The target is a PqqD family protein from Neisseriales, or possibly one domain of it. Its binding site combines a strand that offers backbone hydrogen bonds with a neighbouring helical surface.

Target sequence: MLEINPTKKIQRIDKDVTETEVEGSVVLLHIENGQYYNFNKTGSDLWNGLAQPLSMNELVKLIVDKYSITTDDCQKDILVWLNDAFEHKLIQFVD

Starting nanobody (VHH): EVQLLESGGGLVQPGGSLRLSCAASGRTSEITAMAWFRQAPGKERELVSEIKSDGIINYADSVKGRFTISRDNSKNTLYLQMNSLKPEDTAVYYCNAQMGRVGMTISYWGQGTLVTVSS

In silico complex, binder last:
Amino acid sequence: MLEINPTKKIQRIDKDVTETEVEGSVVLLHIENGQYYNFNKTGSDLWNGLAQPLSMNELVKLIVDKYSITTDDCQKDILVWLNDAFEHKLIQFVD
Amino acid sequence: EVQLLESGGGLVQPGGSLRLSCAASGRTSEITAMAWFRQAPGKERELVSEIKSDGIINYADSVKGRFTISRDNSKNTLYLQMNSLKPEDTAVYYCNAQMGRVGMTISYWGQGTLVTVSS
């Protein structure tokens, strides 16, 4: 599992990605790897929020505020999502 | 990453049968569903059949009763038995695998195998 500095900014990579929305959920096609990604409501919120630089702490706050879930469970789920998104080159660290 | 390799396509007469195979390799333990799609010339890719890891199977109405999807977990191989083939079944058949992740589903595709049903 990737160690992520909780204050370092992250932003989505829009290059070489085709995006659409189905019933409020984001669907991506990554042109270079040819893979499709279907985000659920929470994953779509993370993706949409990362149109601008946000840290892990800011993402946790965004989801906790919206869905009224515990911070600990939210942190674990967001970390898993971020690891998968990094592995698939959907997001990057930014200054 | 998951790699998918289809085989078993070919030319067959109407009423004939073919069995398609899709060998999966890589991170296959996390696959939550596998499926066959097809794309006929000039048409959009459509779902033919799907098998989920919990055992639920779905078929498109156009193939019900003629096609059977199955999976051999020991070989990480998906099969499509196609019987009573019609010219309308002519298409490139694609294997698809999905991983259910937290907050996203990741789909992998094979390169396809051609099925031609013609006299």

Numbering runs sequentially along each chain and follows no antibody scheme. The target's strand spans G34 to F39 and leads into the loop residue N40, while its helices supply residues between T42 and L46 and between D77 and H88. The nanobody meets this site mainly through CDR3.

Nothing here is measured: every structure and effect on binding is a model's prediction. Each mutant is made from, and compared with, the incumbent, the best design so far.

## S107G

What happens when S107G removes a small polar side chain from CDR3? The swap is predicted to improve binding and is carried forward. Glycine gives up serine's packing against target Y36 but keeps the backbone hydrogen bond to it. Binder N96 and Q98 now hydrogen-bond to Y36, and the binder's framework residue W109 pairs its backbone with target G34. Removing the side chain may let these neighbours settle closer.

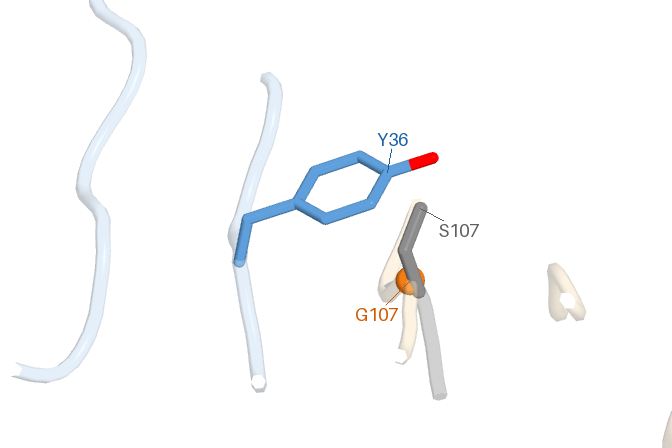
S107G beside target Y36, with the old side chain gray, the new one orange and target residues blue. These views use one predicted model apiece and draw its polar contacts as dashes; the discussion ignores those that don't recur across predictions.

## N96D

How does N96D, an amide-to-acid swap early in CDR3, fare? This mutant is expected to be a stronger binder and becomes the incumbent. Both side chains hydrogen-bond to target Y36, but the charged aspartate may be the better acceptor for a tyrosine hydroxyl. Binder E1 also gains a hydrogen bond to target Q35.

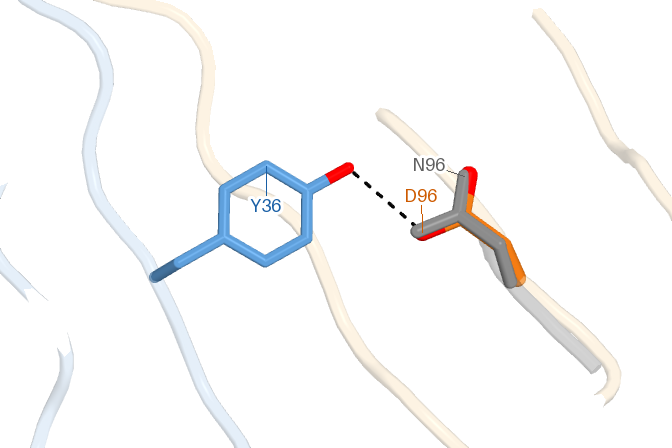
N96D beside target Y36.

## M104S

What does M104S do in the middle of CDR3? It is expected to reduce affinity sharply. Methionine lies against target F39, W81 and D84, bridging strand and helix. The mutant cannot be placed reliably on the target, plausibly because serine is too short and polar to cover this largely aromatic patch.

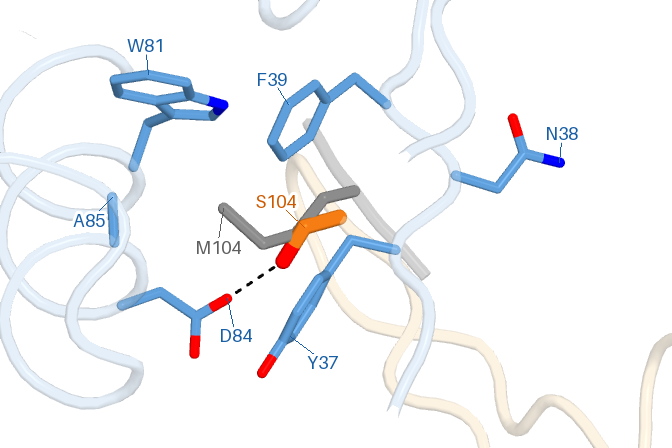
M104S with target Y37, F39, W81 and D84.

## G103V

What follows when G103V adds a branched side chain next door? Binding is predicted to be severely impaired. Glycine pairs its backbone with target N40, whereas the valine mutant has no dependable bound arrangement. Branching so near the backbone may disturb that pairing.

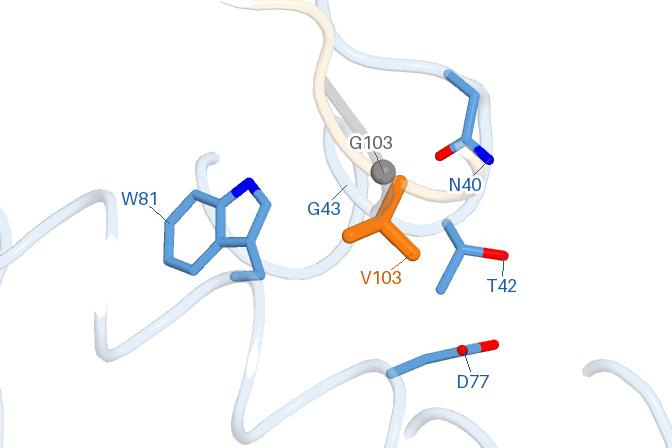
G103V with target N40, T42, G43, D77 and W81.

## Y108H

How does Y108H, one ring for another at the end of CDR3, compare? It is predicted to be deleterious and is dropped. Histidine rests against target Q35 just as tyrosine does, and binder W109 gains packing with target G34, so the contacts do not explain the decline.

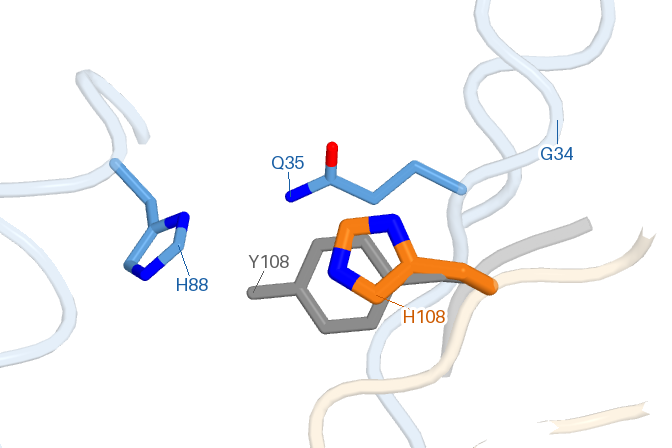
Y108H with target G34, Q35 and H88.

## G107F

What does a large ring do in G107F? A weaker binder is expected. Phenylalanine keeps the backbone bond to target Y36 and packs against that residue, but binder D96 and Q98 lose their hydrogen bonds to it. The new packing seems not to repay that loss.

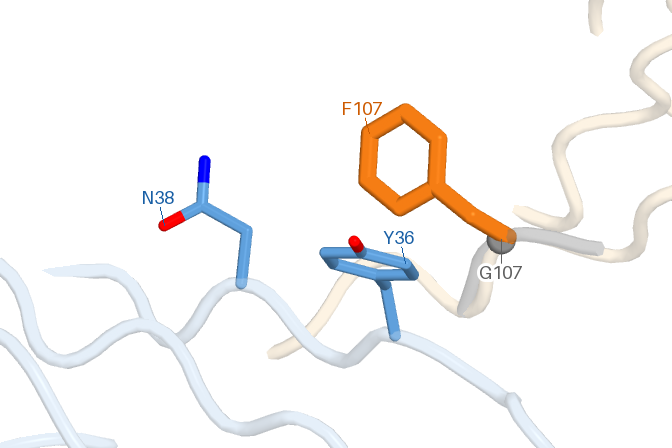
G107F with target Y36 and N38.

## G107S

What if G107S restores the original serine, now alongside binder D96? The swap is expected to reduce affinity greatly. The backbone bond to target Y36 survives, but binder D96 and Q98 again lose their bonds to the tyrosine. Unlike phenylalanine, serine adds no packing here, which may explain its larger cost.

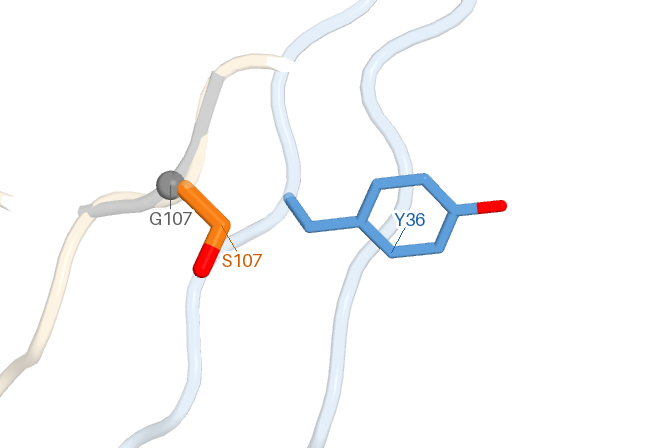
G107S beside target Y36.

## V102K

How does CDR3 respond to a positive charge from V102K? The swap is predicted to be strongly deleterious. Valine sits against target D77 and V80 on the helical surface. Lysine only grazes V80 and forms no salt bridge with D77, and binder E1 loses its bond to target Q35. A nearby acid does not guarantee a charge pair.

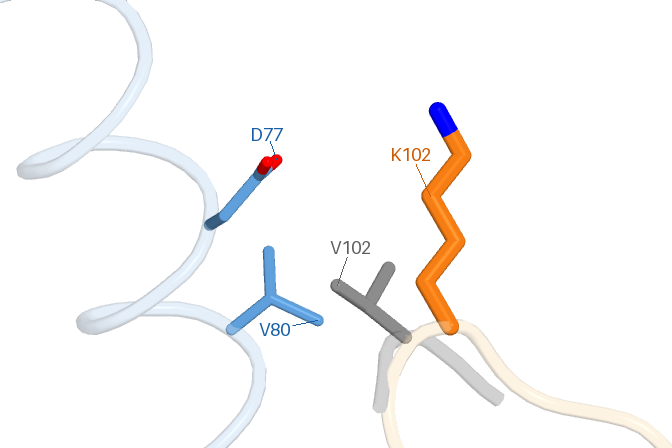
V102K with target D77 and V80.

## G107P

What comes of constraining the backbone with G107P? It is predicted to impair binding badly. Proline has no amide hydrogen to donate, and glycine's backbone bond to target Y36 disappears. Proline instead packs against target Q35 and Y37, and nearby binder residues gain contacts too. These apparently cannot offset the losses, which also include the salt bridge from binder R27 to target E87 and the hydrogen bonds from binder E1 and Q98.

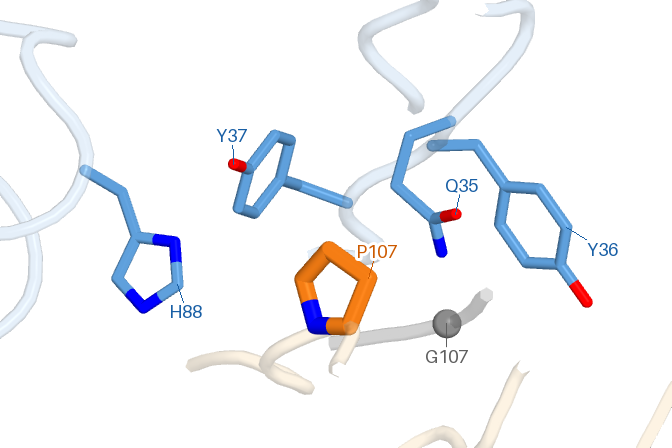
G107P with target Q35, Y36, Y37 and H88.

## I106S

What is the effect of I106S, which makes a CDR3 side chain smaller and polar? The mutant is expected to be a much weaker binder. Isoleucine nestles against the rings of target Y37 and H88, and with serine no convincing complex emerges. This suggests that the hydrophobic contact helps anchor the loop.

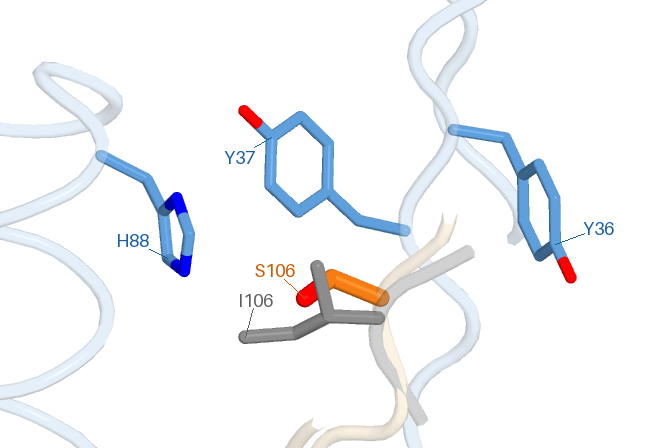
I106S with target Y36, Y37 and H88.

## G103R

How does a long, charged side chain fare in G103R? A large reduction in affinity is expected. The incumbent's glycine bonds to the backbone of target N40, but the mutant's placement is too uncertain to assign contacts. Arginine's charge may be hard to accommodate near target W81.

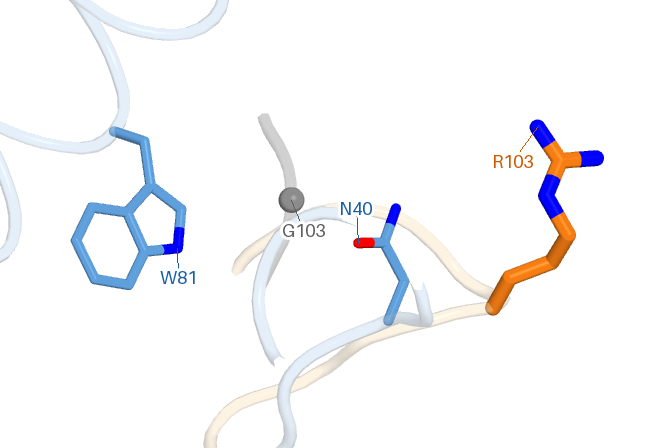
G103R, laid onto the incumbent's pose, with target N40 and W81.

## V102N

What does V102N, a polar swap of similar size, bring? It is predicted to impair binding substantially. Asparagine keeps valine's packing with target V80 but not with D77, and the bond from binder E1 to target Q35 is lost. Similar size seems insufficient without valine's nonpolar, branched shape.

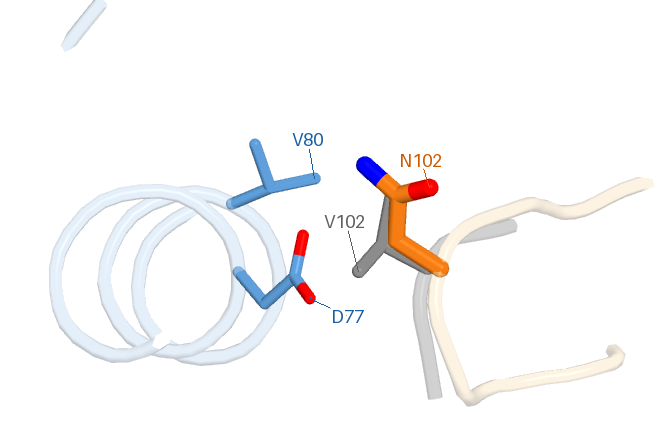
V102N with target D77 and V80.

## T105F and I106H

What happens when T105F and I106H put two rings side by side in CDR3? Together they are predicted to be highly deleterious. In the incumbent, T105 pairs its backbone with target N38 and I106 contacts target Y37 and H88; the mutant has no trustworthy placement. Losing isoleucine would fit the I106S result, but neither swap is tested alone.

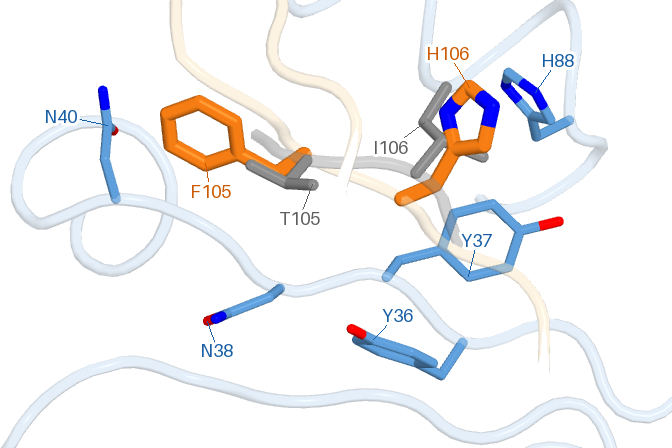
T105F and I106H with target Y36, Y37, N38, N40 and H88.

## G100P and G103F

What results when G100P and G103F replace two CDR3 glycines? The pair is expected to enhance affinity, and this mutant becomes the incumbent. Binder F103 keeps the backbone bond to target N40 and adds packing against target T42, L46, D77, I78 and W81. Binder M104 gains contact with target Y37, and binder W109 with target G34.

The flat, nonpolar ring may fit this helical pocket in a way valine and arginine cannot. Binder position 100 makes no lasting contact before or after, though proline could stiffen the loop. Since the swaps arrive together, neither can take the credit alone.

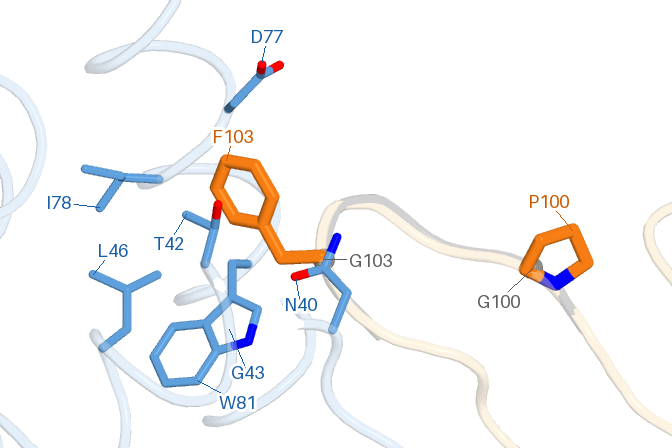
G100P and G103F with target N40, T42, L46, D77, I78 and W81.

## T105I

How does T105I, which keeps a branch but removes a hydroxyl, compare? It is predicted to be roughly neutral, so the incumbent keeps threonine. The backbone bond to target N38 persists, although binder M104 loses its packing with target W81. This position seems to contribute mainly through its backbone.

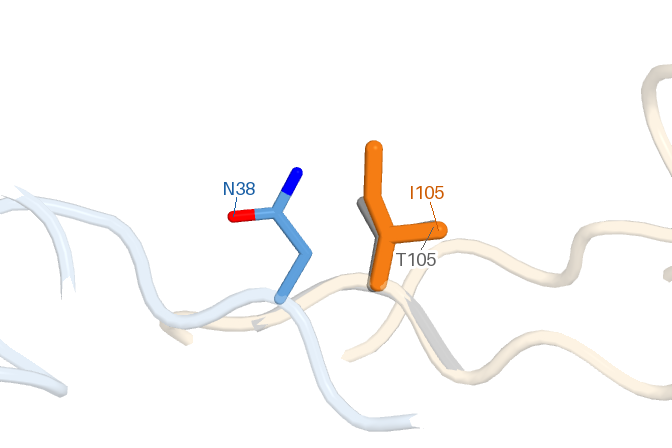
T105I beside target N38.

## G107D

What does an acid do in G107D? The mutant is expected to be a far weaker binder. Aspartate keeps the backbone bond to target Y36 and adds a hydrogen bond to target N38, with some new packing elsewhere. However, binder D96 and Q98 lose their hold on Y36, and binder E1 comes near the like-charged target E87. Those costs appear to dominate.

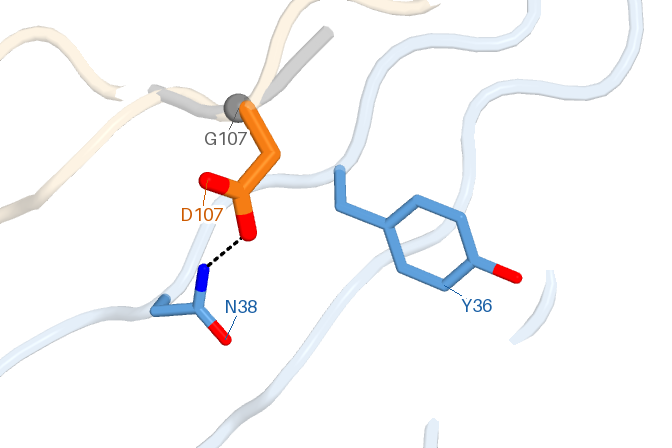
G107D with target Y36 and N38.

## V102F

What if V102F enlarges a hydrophobic CDR3 side chain? Binding is predicted to be heavily impaired. Valine's packing with target D77 and V80 gives way to a backbone hydrogen bond to target N40. Despite some new contacts nearby, binder F103 loses target L46 and I78, and binder M104 loses target W81. The extra bulk probably shifts these neighbours out of place.

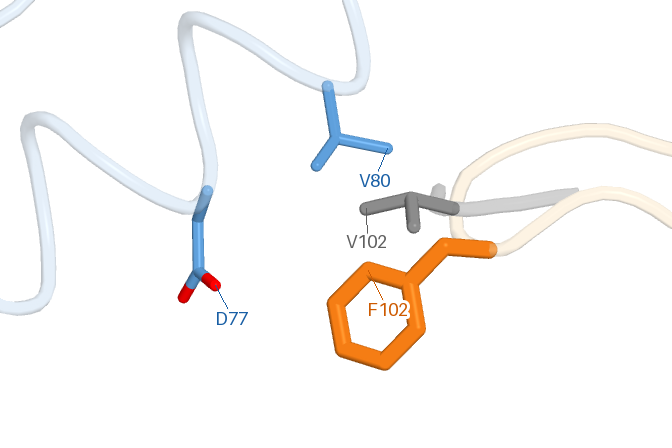
V102F with target D77 and V80.

## What this target wants

The best design carries N96D, G100P, G103F and S107G, and is expected to be a much stronger binder than the starting nanobody.

Its sequence: EVQLLESGGGLVQPGGSLRLSCAASGRTSEITAMAWFRQAPGKERELVSEIKSDGIINYADSVKGRFTISRDNSKNTLYLQMNSLKPEDTAVYYCDAQMPRVFMTIGYWGQGTLVTVSS

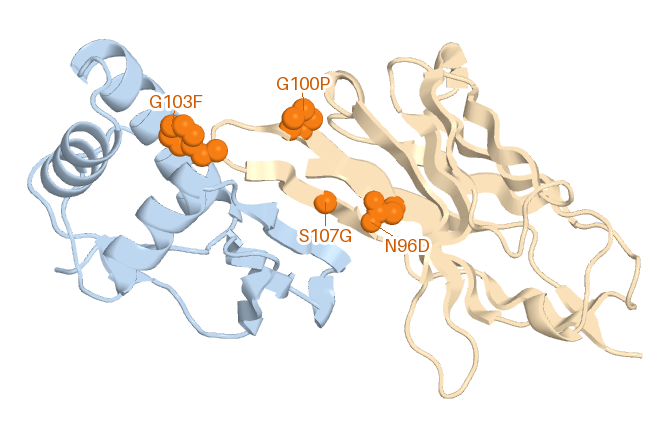
The whole final complex, with the target pale blue, the binder pale orange and side chains that differ from the start as orange spheres.

The predictions favor a binder that pairs its backbone along the target's strand and adjoining loop, with binder positions 103, 105, 107 and 109 meeting target N40, N38, Y36 and G34, respectively. Glycine is preferred at 107, apparently leaving room for binder D96 and Q98 to bond to target Y36, while 105 accepts threonine or isoleucine.

They also favor well-fitted hydrophobic side chains on the binder: a compact valine at 102, phenylalanine at 103 in company with proline at 100, methionine at 104 and isoleucine at 106. They argue against polar replacements at 102, 104 and 106, a bulky ring at 102, valine or arginine at 103, histidine at 108, and every alternative to glycine tried at 107.